# A nanobody against a bacterial thioesterase-like protein

The target was a bacterial fluoroacetyl-CoA-specific thioesterase-like domain-containing protein.

Target sequence: MSTNDLKPGLKAEIVTTVDDRLVVKHMGGDGVLSTPNMIGLMERAGIEAVQSHLPEGHTTVGFEVHVKHFGATPKGKKVTVRAELLEVDGRKLRFKVEAHDEDKKVGEGTHRRAIIAIQRKE

Starting nanobody, numbered sequentially along the chain: EVQLVESGGGLVQPGGSLTLSCAASGFPVSSNLMAWYRQAPGKKRELVAFIVEFDFTNYMDSVKGRFTISRDNAKNSVYLQMNSLRAEDTAVYYCAALDVKTLEESWGQGTLVTVSS

Modelled complex:
Amino acid sequence: MSTNDLKPGLKAEIVTTVDDRLVVKHMGGDGVLSTPNMIGLMERAGIEAVQSHLPEGHTTVGFEVHVKHFGATPKGKKVTVRAELLEVDGRKLRFKVEAHDEDKKVGEGTHRRAIIAIQRKE
Amino acid sequence: EVQLVESGGGLVQPGGSLTLSCAASGFPVSSNLMAWYRQAPGKKRELVAFIVEFDFTNYMDSVKGRFTISRDNAKNSVYLQMNSLRAEDTAVYYCAALDVKTLEESWGQGTLVTVSS
């Protein structure tokens, strides 16, 4: 595996059904996809977009989220979350992130992650 | 106070299976990078697998398709399911947690897996 092909355009997509683990029920009913869980799925999409392009023993950690969550997705509906690598600046990565349910776009923005070593001890 | 306690090691024949467990206390496993490492006699410790938020998992090439990392947040535990074991999988296996903000590592004391006839 090589970091030489870590470049803009790498992307990933996650499709999942909104279930009890992903909802918030502030307004009664069965709940809607929570903003923190939409963001978590966006972060996971960012990890998936680049992980196979990192050296063994490396991963990424998030440090910046600039997103809007403007559509509600009820429990039982599918949500699709996408990340695309926009920029590589040394160990720092910038992603475009979007979320859609079956009917509409429900969120979008940018996300930044840093490459870290996790195989690093004696 | 953080503690990681591995269990489930033992002697198993080539081709066999074994499940390792790691019970964590002092922090939620859901909020850390959790990993399994192993160290064979005379070798350096090596990363085997890790799991992060929303159950993203990653494996070293030598174990892909044979090992599965998972966690149970309710039991605050992490598991390593090892299938199709080979002699070269013989090692002490360690559970580790990495705080992704501080990069501080916490380690268990290890559990021995021996793959032999």

All structures and binding effects described here were predicted by computation, and none was measured in an experiment.

## CDR2 and the target's helices

The first step made the edit F54->I in the starting design, which served as the template, meaning the best design so far. In the binder's CDR2 loop, F54 lay against target N37, G40, L41 and R44, and its backbone hydrogen-bonded to R44. The variant scored far below the template. I54 touched only target R44, and the binder's framework lost its hydrogen bonds to target Q119. In this setting, the smaller side chain probably covered too little of the helix.

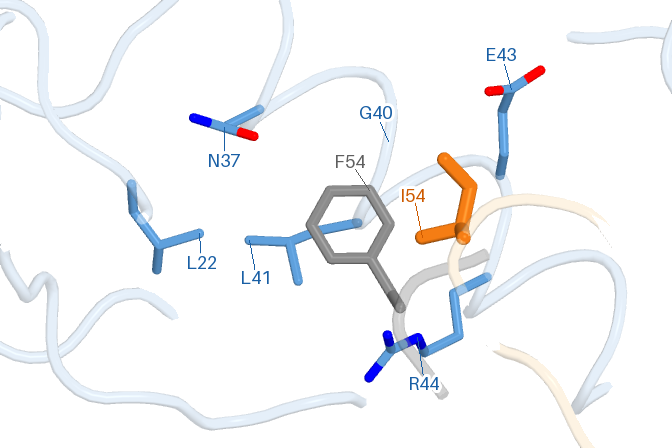
F54->I beside target N37, G40, L41 and R44, with the old side chain in gray, the new one in orange and target residues in blue. Throughout, dashed lines are the polar contacts of just the one model drawn; the description keeps to bonds found in a majority of the models.

The second step combined E53->R, F54->L, L98->Y and L103->W. Next to F54, binder E53 sat near the like-charged target E43. In CDR3, L98 touched target I118, and the backbone of L103 hydrogen-bonded to target R120. By the score, this combination was inferior. L54 kept target G40 and L41 but lost N37, while R53 only grazed E43. Y98 hydrogen-bonded to the backbone of target I118, and W103 spread over V61, I116 and I118. These gains apparently did not offset the losses, which included framework hydrogen bonds to target E56 and Q119.

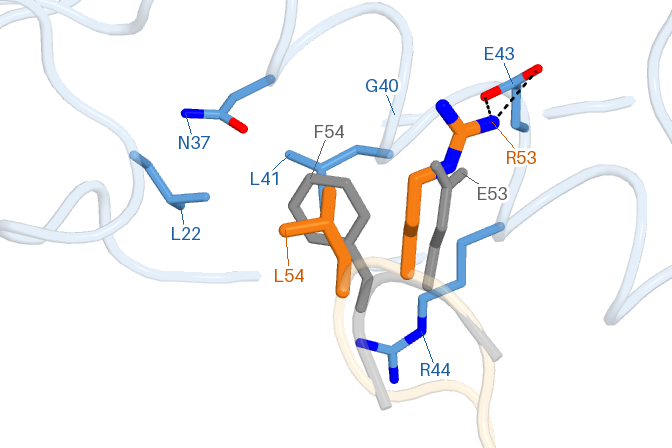
F54->L and E53->R near target G40, L41, E43 and R44.

Next came F56->K, replacing a binder ring that rested on target R44, I47, E48 and Q51. It scored far below the template, and the binder could not be placed reliably on the target. Although lysine could in principle pair with target E48, it lacks the flat face that probably suited this helix.

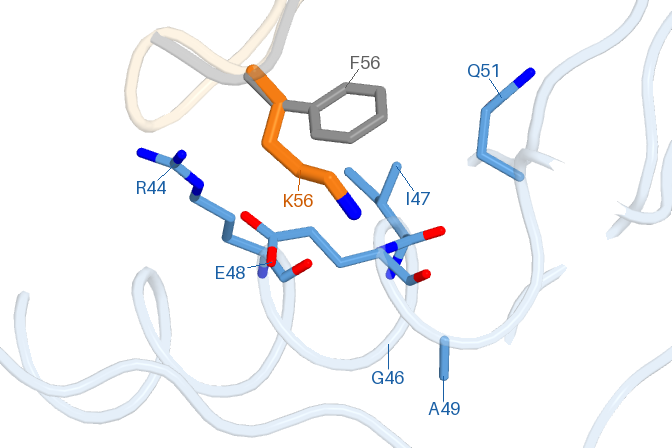
F56->K overlaid on the template's pose, with target R44, I47, E48 and Q51.

## Contacts with target I118, R120 and the helices

The fourth step joined E53->D, D55->R, L98->S and E105->D. Binder E53 had been near target E43, D55 had brushed R44, L98 had touched I118, and E105 had formed a salt bridge with R120. The result was far inferior by the score. With no dependable model of the complex, contacts could not explain it, and none of the edits could be singled out.

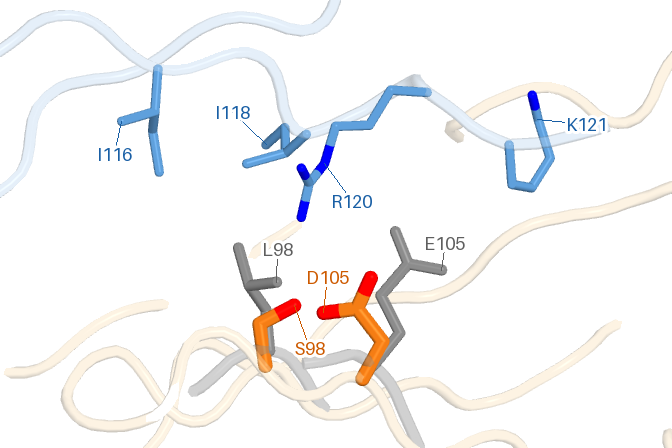
E105->D and L98->S superimposed on the template's pose, near target I116, I118, R120 and K121.

F56->Q put a neutral, polar side chain in place of the ring lying on target R44, I47, E48 and Q51. This variant fell far below the template in score, and its placement was uncertain. Since glutamine is uncharged, the earlier lysine result probably reflected the missing ring more than the added charge.

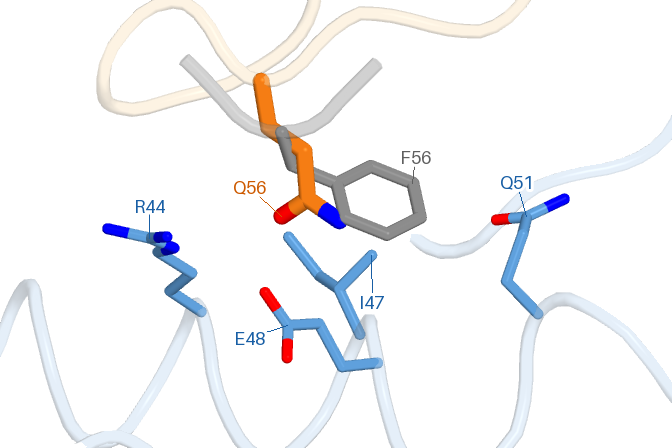
F56->Q with target R44, I47, E48 and Q51.

The sixth step made L33->Q, F54->M, V100->I and L103->M. In the template, CDR1 residue L33 touched target I118, F54 covered the helix around G40, V100 met V61, and the L103 backbone bonded to R120. The design scored far lower and yielded no trustworthy binding geometry. Three of these edits preserved hydrophobic character, but whether they or the polar Q33 caused the drop remained unresolved.

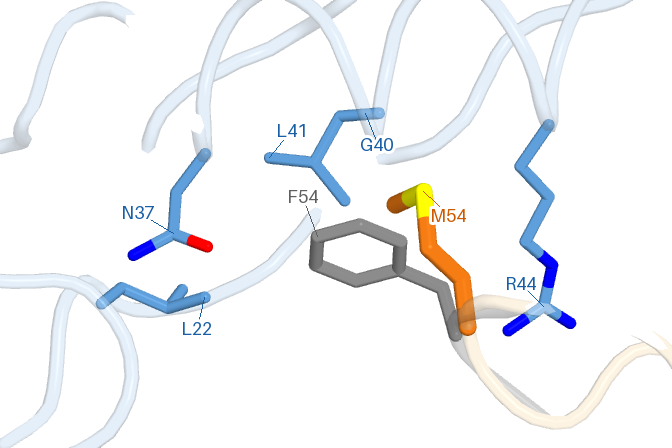
F54->M laid onto the template's pose, beside target L22, N37, G40, L41 and R44.

F50->L changed a CDR2 residue that bridged target T59, on a strand, and I118, in a loop. By the score it was far inferior to the template. No reliable complex emerged, so it can only be inferred that leucine was too small to span both residues.

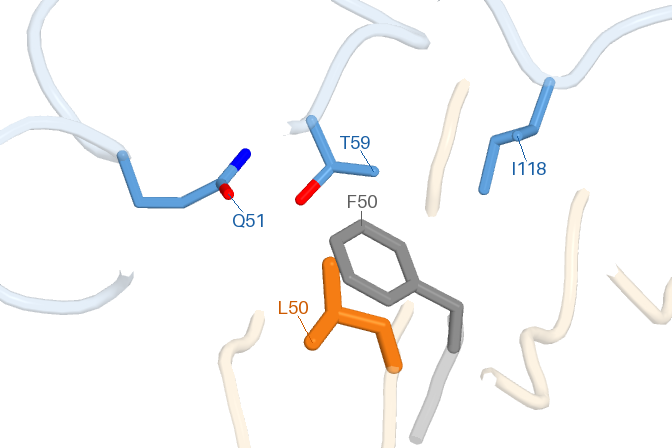
F50->L near target Q51, T59 and I118.

The eighth step tried F54->L alone, at the ring covering target N37, G40, L41 and R44. It scored far below the template. L54 retained contact with G40 and L41 and the backbone hydrogen bond to R44, but no longer packed against N37 or R44. Reduced coverage was a plausible cost. The same edit had fared less badly in the second step, suggesting that its companions there partly compensated.

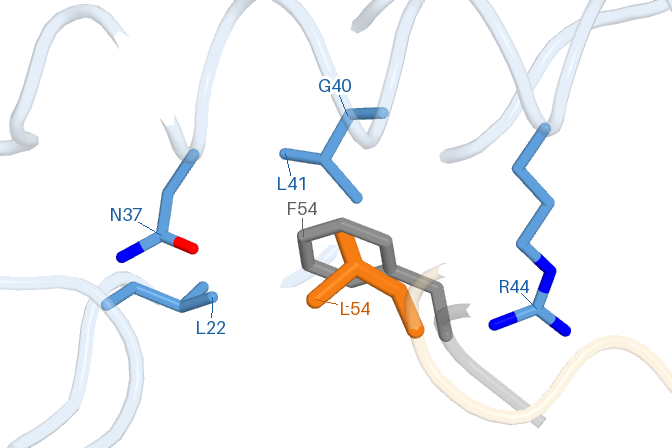
F54->L beside target L22, N37, G40, L41 and R44.

In CDR3, L103->V shortened the residue whose backbone hydrogen-bonded to target R120. The variant was inferior by the score. V103 made no persistent target contact, and binder F54 also lost its hold on target N37 and L41. Valine branches close to the backbone and may have altered the loop enough to shift the binder, which would explain how a side-chain edit removed a backbone bond.

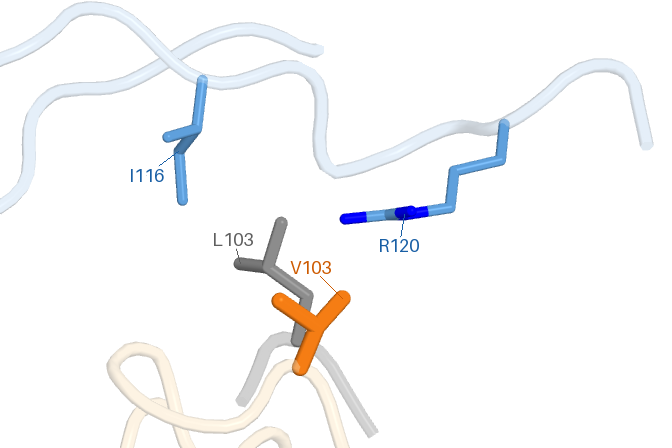
L103->V with target I116 and R120.

## The helical surface from G40 to Q51

The tenth step brought together F54->I, D99->N, V100->E and E105->M. Binder F54 had covered the patch around target G40, D99 had no stable partner, V100 had touched V61, and E105 had paired with R120. Together they scored below the template. I54 now lay against target G40, E43, R44 and I47, while N99 still had no partner, E100 kept V61, and M105 only skimmed I118. The drop was smaller than for F54->I alone, so the other edits, as a group, seemed to soften it.

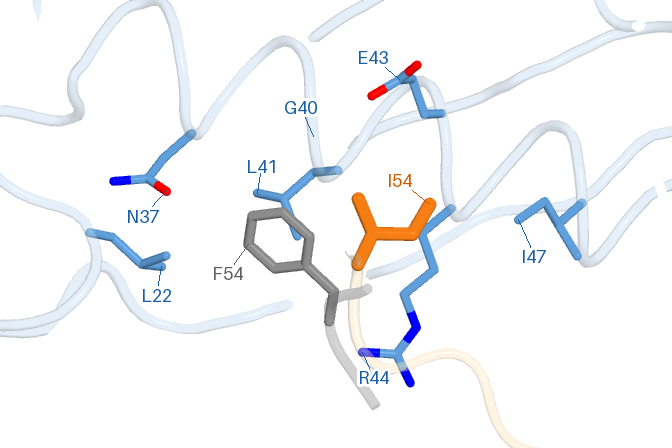
F54->I among target G40, E43, R44 and I47.

F54->D placed a short acid where the ring had met target N37, G40, L41 and R44. Its score was far below the template's, and the prediction gave no dependable arrangement of the two proteins. Even with target R44 nearby, aspartate probably offered too little packing surface to repay the cost of stripping water from its charge.

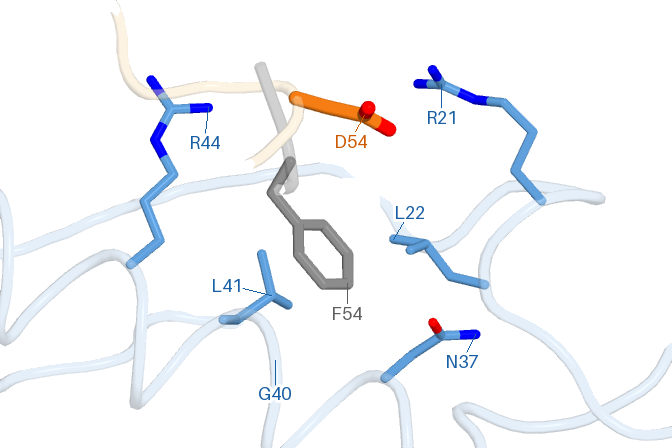
F54->D overlaid on the template's pose, with target R21, N37, G40, L41 and R44.

The opposite charge followed with F54->R, replacing the same ring on the target's G40 and L41 patch. This was inferior to the template by the score, though less so than aspartate. R54 touched target G40 and formed a salt bridge with E43, and binder E53 gained one with target R113. The long side chain and new charge pairs may have made up for part of the lost packing.

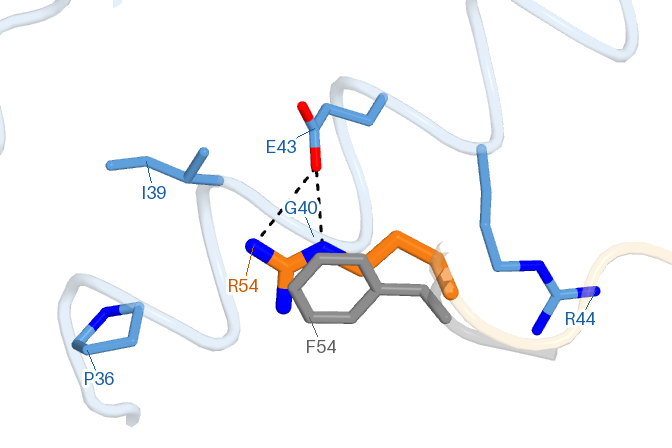
F54->R near target G40, E43 and R44, with the old binder laid onto the new pose.

F56->L kept a hydrophobic side chain at the position facing target R44, I47, E48 and Q51. It scored far below the template and could not be positioned with confidence. Taken with lysine and glutamine, this suggested that the site called for the size and flatness of an aromatic ring as well as a nonpolar surface.

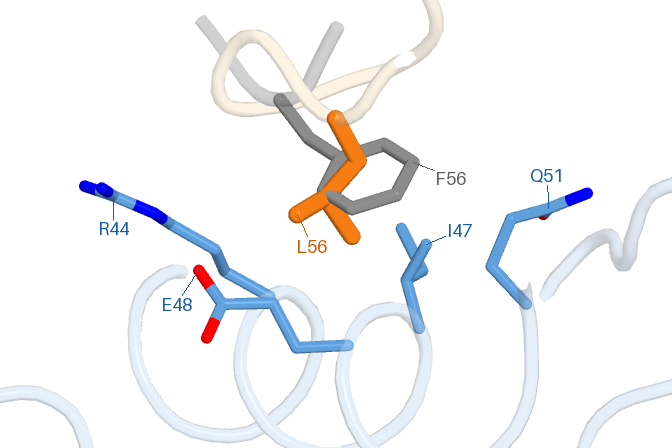
F56->L beside target R44, I47, E48 and Q51.

The fourteenth step combined L33->W, E53->Y, F56->Y and L103->G. Binder L33 had touched target I118, E53 had neighbored E43, F56 had covered the helix around I47, and the L103 backbone had bonded to R120. The score placed this design far below the template, and no credible complex was obtained. Added bulk at binder position 33 or flexibility at 103 could have been responsible, so this was no clean test of tyrosine at 56.

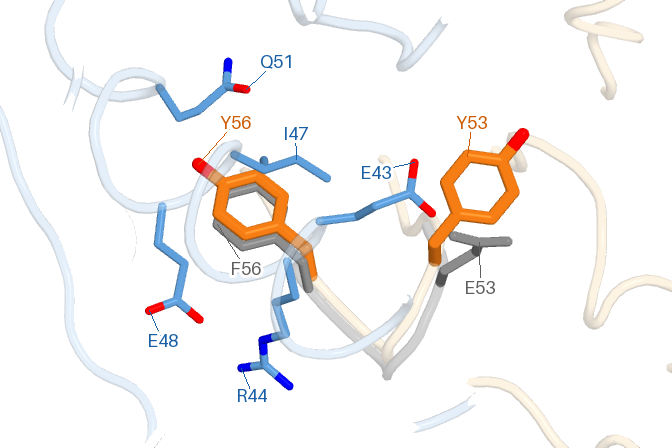
F56->Y and E53->Y superimposed on the template's pose, with target E43, R44, I47, E48 and Q51.

## The target's R120 loop and T59 strand

E105->M, on its own, removed the CDR3 acid that formed a salt bridge with target R120. The variant scored above the template and became the new template. M105 itself had no lasting target contact. However, binder L103 now packed against target V61 and I116, and framework Y37 against I118, although binder L33 lost its I118 contact. The benefit was probably indirect: releasing the salt bridge may have let nearby residues settle onto this hydrophobic patch.

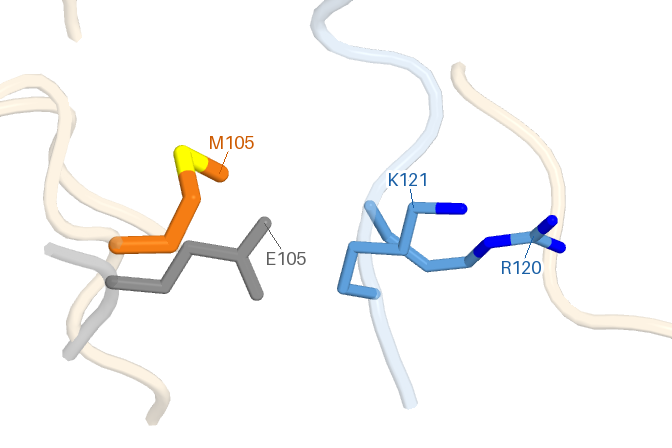
E105->M with target R120 and K121.

On the template carrying M105, V52->Q lengthened a CDR2 residue that had only just reached target I47. It was superior by the score and was carried forward. Q52 packed against I47 and hydrogen-bonded to target T59 and the backbone of T60. Binder L33 regained target I118 and E53 came against G40 and E43, while L103 lost V61. Glutamine likely helped by reaching the strand with an amide, which can form hydrogen bonds that valine's side chain cannot.

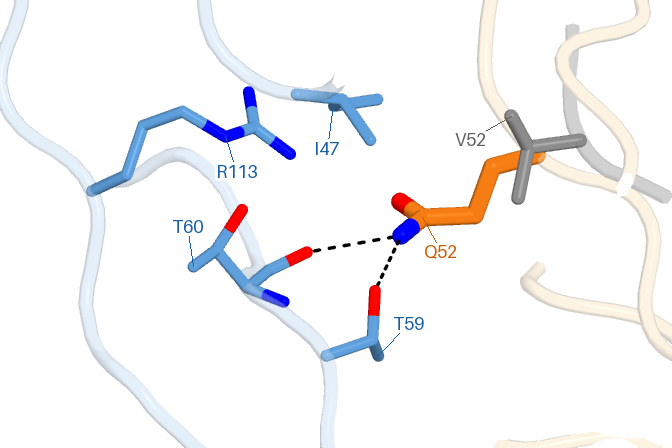
V52->Q among target I47, T59, T60 and R113.

## CDR2 around target R44

The seventeenth step applied E53->G, F54->I, V100->E and M105->E, the last restoring the starting residue. In the current template, binder E53 pressed on target G40 and the like-charged E43, and F54 covered L22, N37, G40, L41 and R44. Binder V100 touched target V61, and M105 by now rested on K121. The combination scored above the template, and all four edits were kept.

G53 had no steady partner, while I54 packed against target G40 and L41 and preserved the backbone bond to R44. Binder E100 still touched target V61, E105 paired with R120 again, and D55 gained a salt bridge with R21. Removing the acid beside target E43 may have eased repulsion, and glycine may have helped the loop accommodate isoleucine. No variant isolated these effects, but F54->I, so costly alone in the starting design, was tolerated in this company.

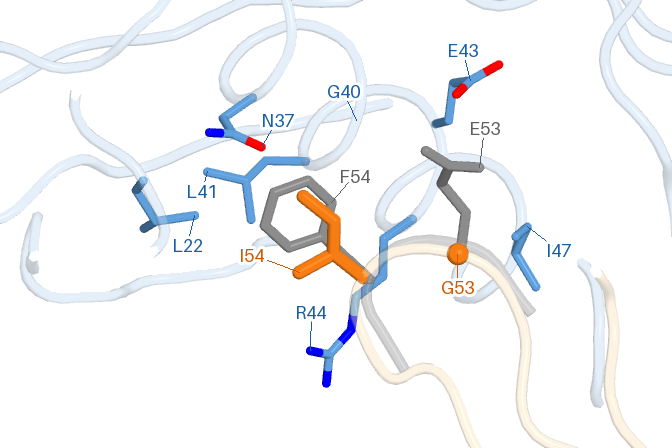
F54->I and E53->G near target G40, L41, E43 and R44.

F56->W then enlarged the ring lying on target R44, I47, E48 and Q51. The variant was inferior by the score, so the template kept F56. W56 still packed against R44, I47 and Q51 and hydrogen-bonded to E48, while binder D61 lost its backbone bond to target E56. The larger ring apparently fitted the site, but may have disturbed the binder's seating elsewhere.

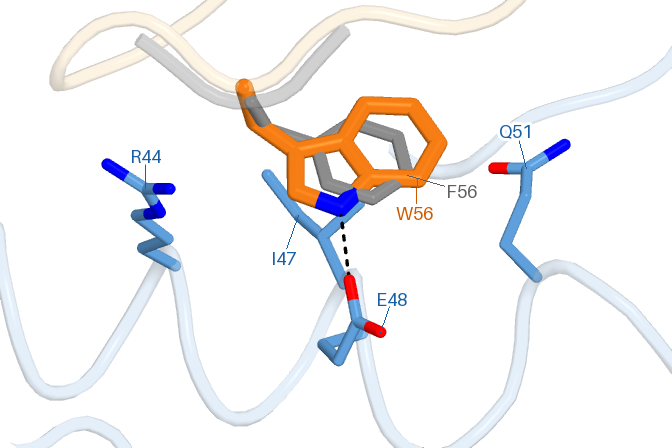
F56->W with target R44, I47, E48 and Q51.

## The whole interface

The best design overall came from the seventeenth step. It differed from the start by V52->Q, E53->G, F54->I and V100->E, scored far above it, and had a confidently predicted interface.

Final sequence: EVQLVESGGGLVQPGGSLTLSCAASGFPVSSNLMAWYRQAPGKKRELVAFIQGIDFTNYMDSVKGRFTISRDNAKNSVYLQMNSLRAEDTAVYYCAALDEKTLEESWGQGTLVTVSS

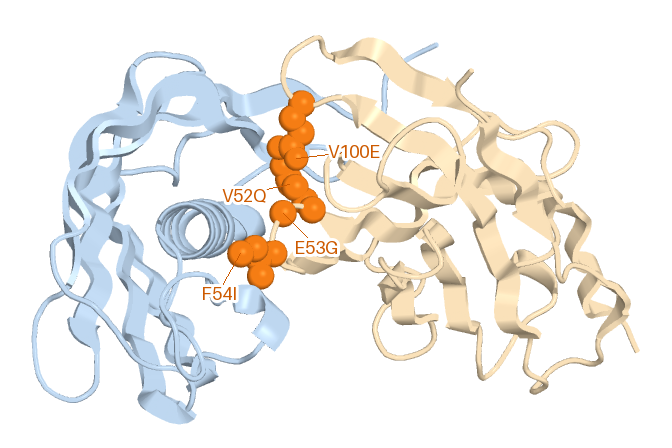
The whole final complex, with the target in pale blue, the binder in pale orange and side chains that differ from the start as orange spheres.

Against this target, the predictions favored a binder built around CDR2. They preferred phenylalanine at 56, lying on target R44, I47, E48 and Q51, and phenylalanine at 50, spanning T59 and I118. Glutamine at 52 added hydrogen bonds to the target's T59 and T60 strand. Position 54 was best served by a hydrophobic side chain over target G40 and L41: phenylalanine in the starting loop, with isoleucine accepted in a design that also had Q52 and G53.

Elsewhere, the favored design surrounded target I118 with binder L33, Y37 and L47, and placed L103 on target I116. Binder D55 and E105 paired with target R21 and R120, though the R120 salt bridge was dispensable in the starting design. The predictions argued against lysine, glutamine or leucine at binder position 56, and less strongly against tryptophan. They also disfavored leucine at 50, valine at 103 and either charge at 54, especially aspartate.